# Substitutions in an antibody Fv against arsenate reductase

A glutamate at the end of a helix is the most distinctive residue of this site on arsenate reductase from Pseudomonadota. Two heavy-chain loops of the starting antibody meet around it, while the light chain lies across the neighboring helical surface.

Target sequence: MTTLYGISNCDTIKKAKKWLESNQIDYQFHDYRKDGLDQQWLINIEAKVGWESMLNKRGTTFRKLSEEQKDNIDREAALALMLELPAMIKRPILHTQNSYFVGFSADNYSKVFA

Starting Fv: VH: QVQLQESGPGLVKPSETLSLTCTVSGFSVSDYHLHWVRQAPGKGLEWLGVIDVGGITHYNTPFTSRLTISVDTSKNQFSLKLSSVTAADTAVYYCARLSLYGKQHWGQGTLVTVSS VL: EIVLTQSPDFQSVTPKEKVTITCRASQSVYFFLHWYQQKPDQSPKLLIKHAKKLESGIPSRFSGSGSGTDFTLTINSLEAEDAATYYCQQDNFRRYTFGQGTKLEIK

The predicted pose of the binder on its target:
Amino acid sequence: MTTLYGISNCDTIKKAKKWLESNQIDYQFHDYRKDGLDQQWLINIEAKVGWESMLNKRGTTFRKLSEEQKDNIDREAALALMLELPAMIKRPILHTQNSYFVGFSADNYSKVFA
Amino acid sequence: QVQLQESGPGLVKPSETLSLTCTVSGFSVSDYHLHWVRQAPGKGLEWLGVIDVGGITHYNTPFTSRLTISVDTSKNQFSLKLSSVTAADTAVYYCARLSLYGKQHWGQGTLVTVSS
Amino acid sequence: EIVLTQSPDFQSVTPKEKVTITCRASQSVYFFLHWYQQKPDQSPKLLIKHAKKLESGIPSRFSGSGSGTDFTLTINSLEAEDAATYYCQQDNFRRYTFGQGTKLEIK
Repeated sequence: MTTLYGISNCDTIKKAKKWLESNQIDYQFHDYRKDGLDQQWLINIEAKVGWESMLNKRGTTFRKLSEEQKDNIDREAALALMLELPAMIKRPILHTQNSYFVGFSADNYSKVFA
Repeated sequence: QVQLQESGPGLVKPSETLSLTCTVSGFSVSDYHLHWVRQAPGKGLEWLGVIDVGGITHYNTPFTSRLTISVDTSKNQFSLKLSSVTAADTAVYYCARLSLYGKQHWGQGTLVTVSS
Repeated sequence: EIVLTQSPDFQSVTPKEKVTITCRASQSVYFFLHWYQQKPDQSPKLLIKHAKKLESGIPSRFSGSGSGTDFTLTINSLEAEDAATYYCQQDNFRRYTFGQGTKLEIK
């Protein structure tokens, strides 16, 4: 089972969907802003890929943090920010074959499904 | 600096609607999740609900049929309406910004008494 | 719904003593558990966030521990100004729950 996680109408989500459909891969889409985001889901993904790889440092949400907060972000702070502000999670996240992959590139997806 | 202040009637009759406004300064109501919490005299804190940055509301289960939280960005205010009140709704009502990534700010609270 | 149960409901304490308050969640909240202090006629004040992180400006005699379902707030040398009611609080998917509170009084 393949699941793609992200936020609808994001350019990188559209690219990832197009790639999967063009390569005839069946998948489910989960919009974690609309469909929900729970603590267990986030903890499980973080355990496999690491909070640093998941943290979206682009955009206004991250820029609003103080310099002390940015310098002192640890696992617990990052997970708490992601739960409160789902835009802080890098997108997409691909779940396939019991593995999680953060971000989209056609090259990476080709390797994943090779 | 950041301030939140509750305002509204201190006395409400049973079966009527309790209506409170929180006036905010020092930040925009559109930038933060905004909460209502209450405390009946001599009792503990009770979370009522939140309106998130995107305008989506989440209410504590006992209140889902009676509670409305809304925001007015032009006045930099958010509000609480609780319909069909009884004496059990007598409490101090707080508005609050309970952000995890910044300092929390609470209003000073306003007592609302439900009495005939 | 997640229920938080504190213990004890009330404790009469002597200055300089170590005080321990517990909070048990009906299901795991991982580390998403926070502690508040409330003095009479005042708004609640955040003491500790994420089980263990001391909030800025809070004296170091306050500490928190635990994860999952069992959490503890400790005051390592009680001062008279610490007489207050203490609440644990969890946030799950923007839904908050408070414990019923623990009142500390000075003997």

Numbering is sequential along each chain rather than by an antibody scheme, and the glutamate is target Glu84. All structures and outcomes here come from prediction, and none has been measured. Each variant is compared with the parent, the best design so far.

1. Light-chain aspartate 91 to threonine is disfavored by the calculation. In CDR-L3, the aspartate's backbone hydrogen-bonds to target Gln39, whereas threonine makes no lasting contact. Light-chain Asn92 picks up a bond to Gln39, but light-chain Phe93 leaves target Leu37, suggesting that the loop shifts.

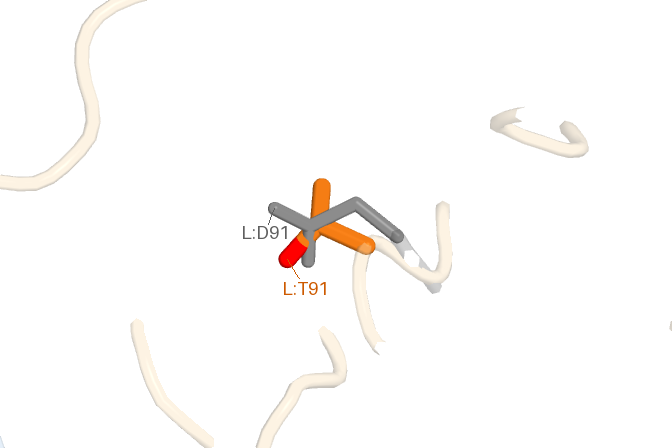
Light-chain aspartate 91 (gray) to threonine (orange), with no target residue (blue in other close-ups) near enough to draw. Only one of the repeated predictions is pictured each time, with dashes for its possible hydrogen bonds; some don't hold up in repeat predictions, and the text doesn't count them.

2. Heavy-chain histidine 33 to arginine scores far below the parent. This CDR-H1 histidine rests against target Glu84 and hydrogen-bonds to its backbone. Arginine might seem a natural partner for glutamate, but the variant cannot be placed reliably, perhaps because the longer side chain does not fit.

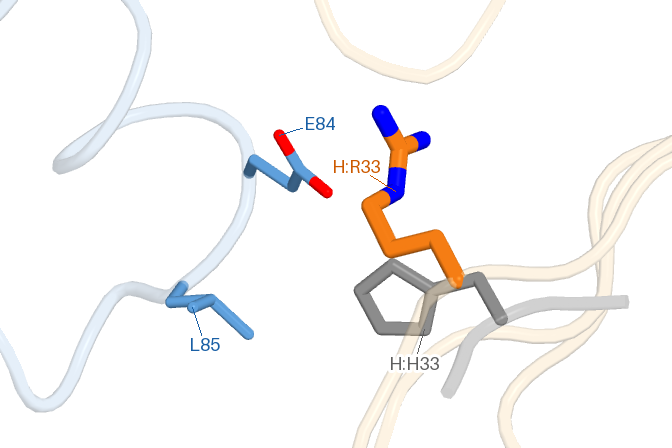
Heavy-chain histidine 33 to arginine, with target Glu84 and Leu85.

3. Light-chain phenylalanine 31 to arginine is predicted to be severely damaging. The CDR-L1 ring lies against target Glu76 and Leu79, and with arginine no convincing complex emerges. A flexible, charged group probably covers the leucine poorly, whatever its attraction to the glutamate.

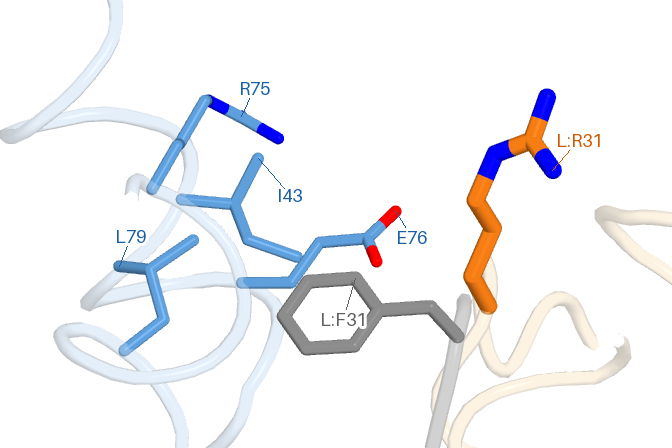
Light-chain phenylalanine 31 to arginine, with target Ile43, Arg75, Glu76 and Leu79.

4. Light-chain valine 29 to tyrosine is strongly disfavored. Valine only grazes target Gln39, yet the variant's binding position becomes uncertain. This residue may support CDR-L1 from within, where a bulky ring would distort the loop.

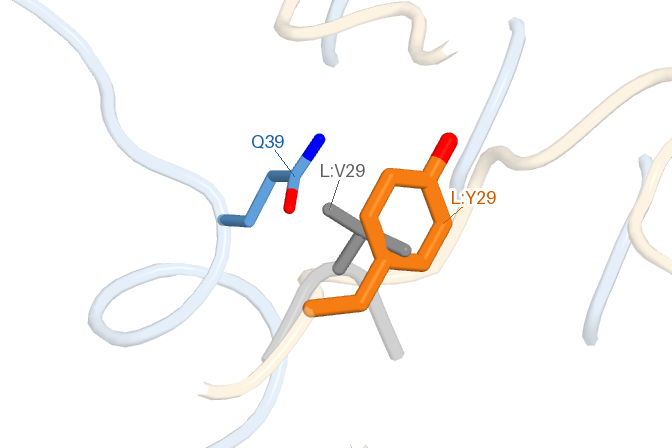
Light-chain valine 29 to tyrosine, overlaid on the parent's pose beside target Gln39.

5. Light-chain asparagine 92 to threonine falls far below the parent. The CDR-L3 asparagine sits against target Gln39, and the variant gives no dependable structure for comparison. Threonine branches close to the backbone, which may not suit this turn.

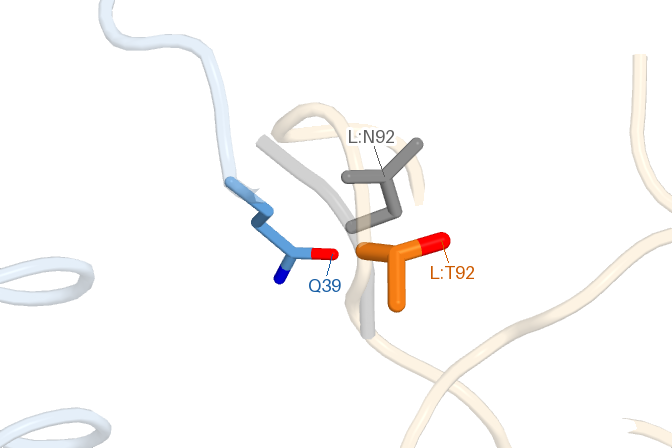
Light-chain asparagine 92 to threonine, with target Gln39.

6. Light-chain tyrosine 30 to leucine is predicted to be highly damaging. The CDR-L1 tyrosine covers target Gln40 and Ile43, and with leucine the antibody's placement is in doubt. Although hydrophobic, leucine lacks the broad, flat face that this helix may prefer.

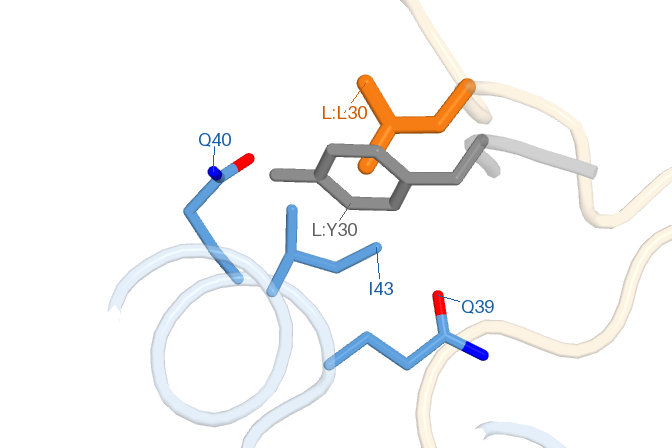
Light-chain tyrosine 30 to leucine, with target Gln39, Gln40 and Ile43.

7. Light-chain aspartate 91 to arginine scores below the parent. The backbone hydrogen bond to target Gln39 survives, and light-chain Asn92 adds one to that residue's backbone, so the contacts do not explain the decline. With threonine also disfavored, the aspartate side chain may help organize the loop.

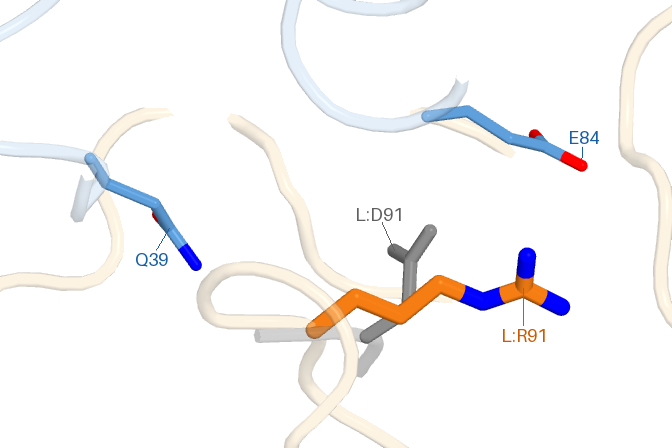
Light-chain aspartate 91 to arginine, with target Gln39 and Glu84.

8. Heavy-chain aspartate 31 to glutamate is predicted to be tolerated, but brings no gain and is not kept. The CDR-H1 aspartate forms a salt bridge with target Lys64, which the longer glutamate does not sustain. That pairing apparently contributes little.

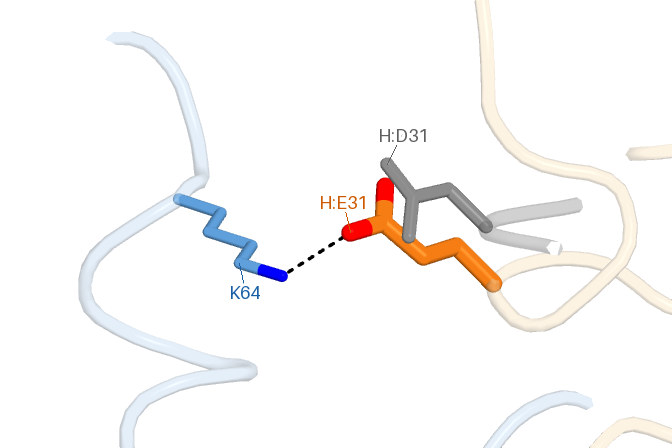
Heavy-chain aspartate 31 to glutamate, with target Lys64.

9. Light-chain lysine 53 to tyrosine is heavily disfavored by the calculation. The CDR-L2 lysine forms a salt bridge with target Asp74, which a neutral ring cannot replace, and no reliable arrangement is found. With target Glu76 also nearby, this acidic patch probably calls for a positive charge.

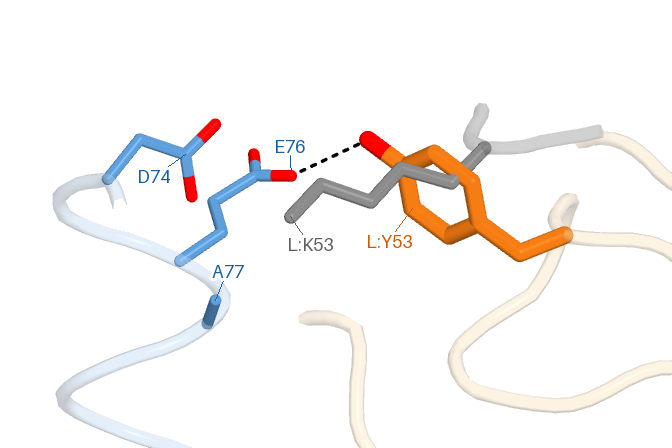
Light-chain lysine 53 to tyrosine, with target Asp74, Glu76 and Ala77.

10. Heavy-chain lysine 103 to leucine scores far below the parent. The modelled complex becomes uncertain even though this CDR-H3 lysine has no persistent contact with the target. The contacts offer no explanation, though an effect on loop shape is possible.

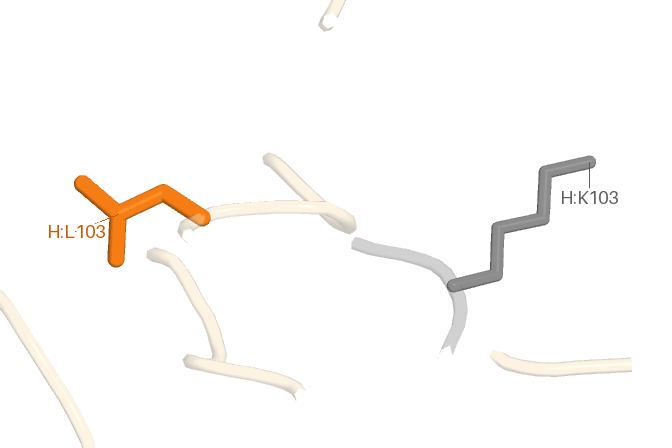
Heavy-chain lysine 103 to leucine, overlaid on the parent's pose, with no target residue near enough to draw.

11. Heavy-chain histidine 33 to valine scores about level with the parent and is not adopted. Valine loses the hydrogen bond to target Glu84 and only brushes it and Leu85. Elsewhere, heavy-chain Ile56 meets target Arg33, and hydrogen bonding to target Gln39 passes from light-chain Asp91 to Asn92. Histidine thus seems dispensable, which points to arginine's length or charge as the earlier problem.

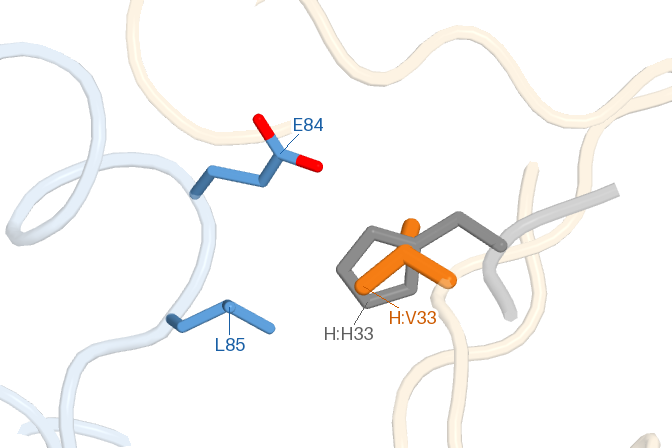
Heavy-chain histidine 33 to valine, with target Glu84 and Leu85.

12. Heavy-chain leucine 100 to serine is predicted to be advantageous, and this variant becomes the parent. In CDR-H3, leucine's backbone hydrogen-bonds to target Glu84, whereas serine only skims Ala80 and Glu84. The new contacts appear elsewhere: light-chain His50 settles against target Glu76, and light-chain Arg94 bonds to the backbone of Glu84. A small polar residue may let the surrounding loops sit better.

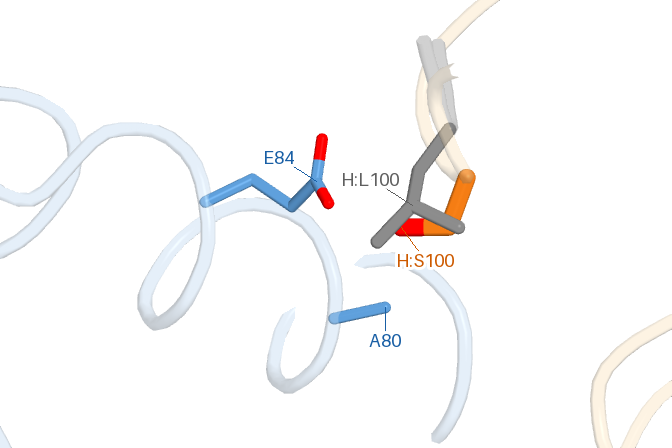
Heavy-chain leucine 100 to serine, with target Ala80 and Glu84.

13. Light-chain phenylalanine 31 to tyrosine scores below the new parent. Tyrosine adds a hydrogen bond to the backbone of target Glu76 but gives up Leu79. Heavy-chain Ser100 gains bonds to target Glu84 and heavy-chain Asp31 leans on target Lys64, while the recently gained contacts of light-chain His50 and Arg94 disappear. The added bonds apparently do not repay these losses.

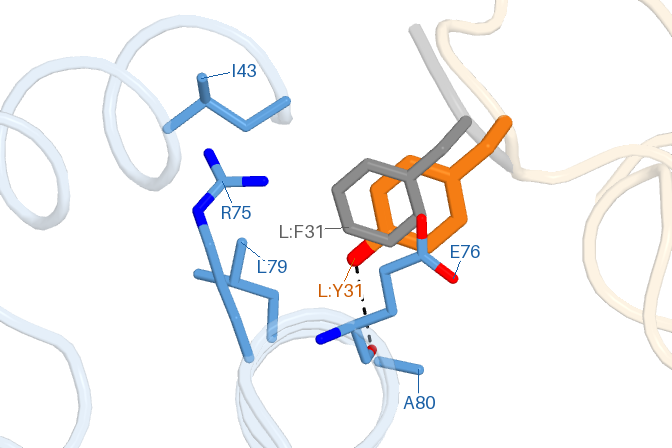
Light-chain phenylalanine 31 to tyrosine, with target Ile43, Arg75, Glu76, Leu79 and Ala80.

14. Light-chain tyrosine 30 to leucine, now alongside heavy-chain Ser100, is disfavored again, though less severely. Both side chains reach target Gln39, Gln40 and Ile43, so the contacts alone do not separate them. A ring may simply cover the same surface more fully.

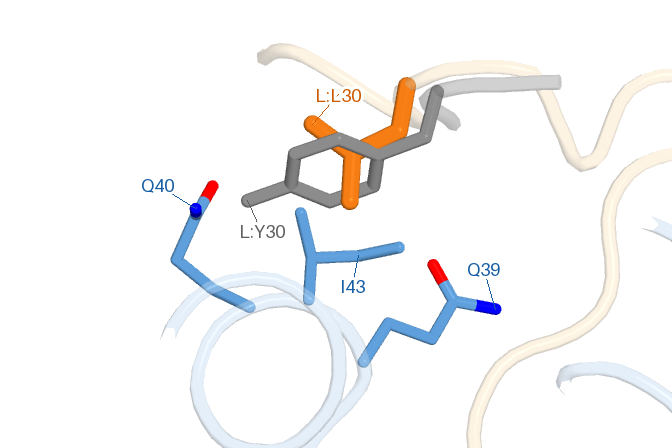
Light-chain tyrosine 30 to leucine, with target Gln39, Gln40 and Ile43.

15. Light-chain tyrosine 96 to threonine is favored by the calculation and is carried forward. The CDR-L3 tyrosine makes only glancing contact with target Glu84, and threonine has no stable target partner. Heavy-chain Ser100 now hydrogen-bonds to Glu84 and heavy-chain Tyr101 reaches target Leu65, although light-chain Asn92 and Arg94 lose their contacts with target Gln39 and Glu84, respectively. Removing the ring plausibly gives CDR-H3 room to settle.

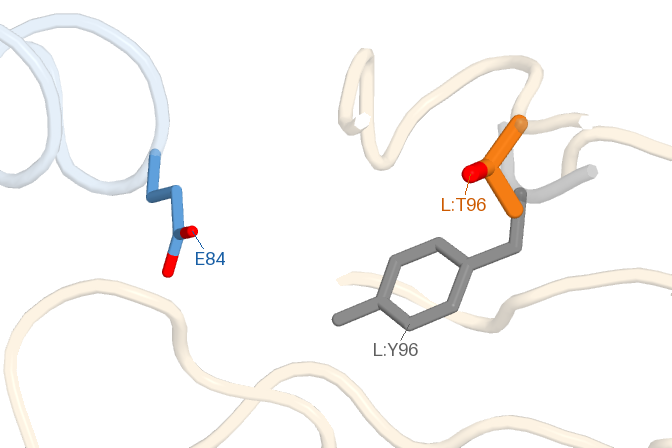
Light-chain tyrosine 96 to threonine, with target Glu84.

16. Heavy-chain tyrosine 101 to phenylalanine is predicted to be tolerated without benefit, so the parent stays. Either CDR-H3 ring nestles among target Leu65, Leu81, Glu84 and Leu85. A backbone hydrogen bond to target Gln69 goes, and light-chain Phe93 gains contact with target Ala80. In this leucine-rich patch, the ring seems to matter more than its hydroxyl.

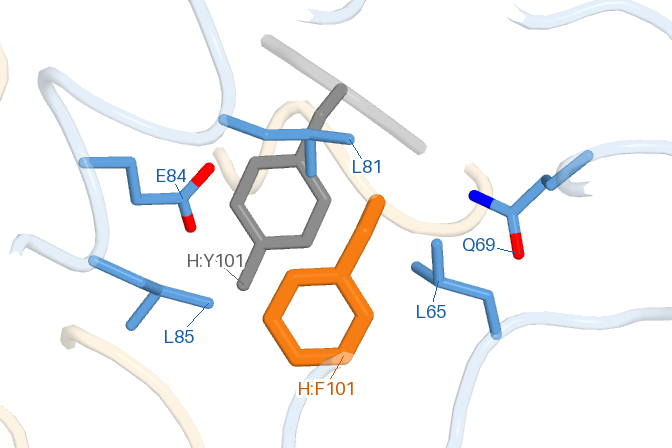
Heavy-chain tyrosine 101 to phenylalanine, with the parent overlaid on the new pose among target Leu65, Gln69, Leu81, Glu84 and Leu85.

17. Light-chain tyrosine 30 to phenylalanine scores about the same as the parent and is not retained. Contacts with target Gln39, Gln40 and Ile43 all persist. Read alongside the leucine variants, this suggests that the aromatic ring is the useful part.

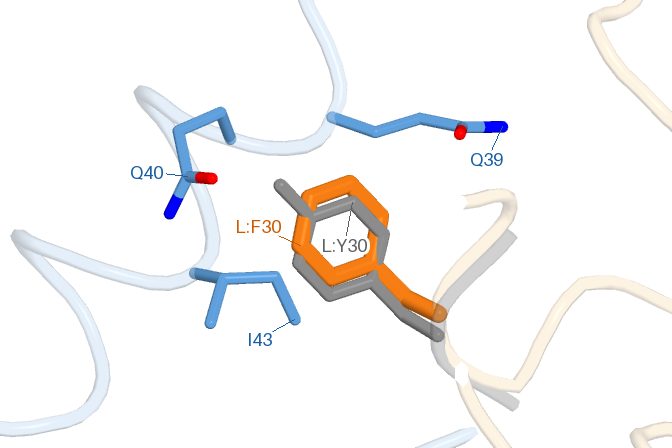
Light-chain tyrosine 30 to phenylalanine, with target Gln39, Gln40 and Ile43.

18. Light-chain phenylalanine 31 to histidine is predicted to be damaging. Histidine stays against target Glu76 and Leu79 and bonds to the Glu76 backbone, while light-chain Asn92 regains target Gln39. No lost contact accounts for the result, but every replacement tried here is more polar than phenylalanine, suggesting a preference for a nonpolar ring.

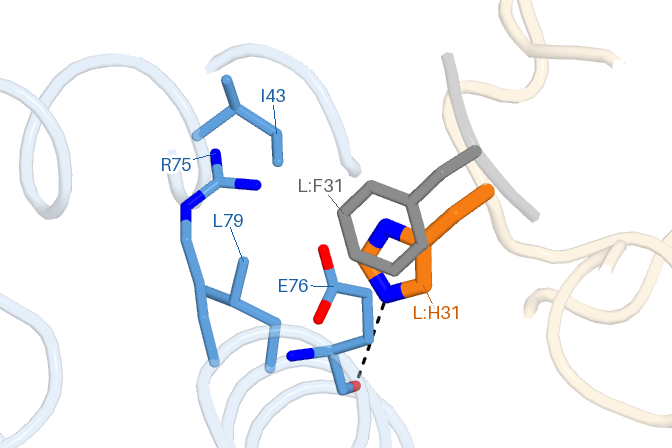
Light-chain phenylalanine 31 to histidine, with target Ile43, Arg75, Glu76 and Leu79.

The best design is variant 15, which combines heavy-chain leucine 100 to serine with light-chain tyrosine 96 to threonine. It scores far above the starting antibody, and its interface is predicted with moderate confidence.

Final Fv: VH: QVQLQESGPGLVKPSETLSLTCTVSGFSVSDYHLHWVRQAPGKGLEWLGVIDVGGITHYNTPFTSRLTISVDTSKNQFSLKLSSVTAADTAVYYCARLSSYGKQHWGQGTLVTVSS VL: EIVLTQSPDFQSVTPKEKVTITCRASQSVYFFLHWYQQKPDQSPKLLIKHAKKLESGIPSRFSGSGSGTDFTLTINSLEAEDAATYYCQQDNFRRTTFGQGTKLEIK

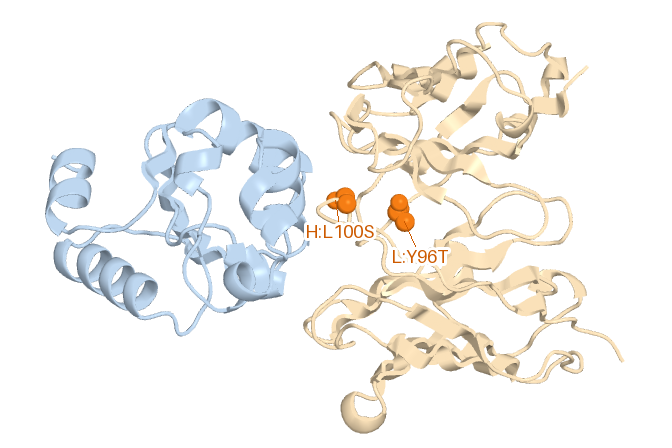
The final complex, with the target pale blue, the antibody pale orange and the substituted side chains as orange spheres.

Against this target, the predictions favor an interface carried by aromatic rings. Tyrosine or phenylalanine serves at heavy-chain 101, among target Leu65, Leu81 and Leu85, and at light-chain 30, over target Gln39, Gln40 and Ile43. At light-chain 31, against target Glu76 and Leu79, phenylalanine is preferred to every alternative tried. Light-chain Phe32 also covers target Gln39, Ala80 and Leu83, but is untested.

Around these rings, the calculation favors lysine at light-chain 53, facing target Asp74 and Glu76, and retention of light-chain Asp91 and Asn92 near target Gln39. Beside target Glu84 it prefers small polar side chains: serine at heavy-chain 100 and threonine at light-chain 96. It argues against arginine at heavy-chain 33 or light-chain 31 and 91, despite the nearby glutamates, and against accepting a more polar ring at light-chain 31 to gain a hydrogen bond. Tyrosine at light-chain 29 and leucine at heavy-chain 103 are also best avoided, since both are predicted to be very costly even though the original residues have little or no contact with the target.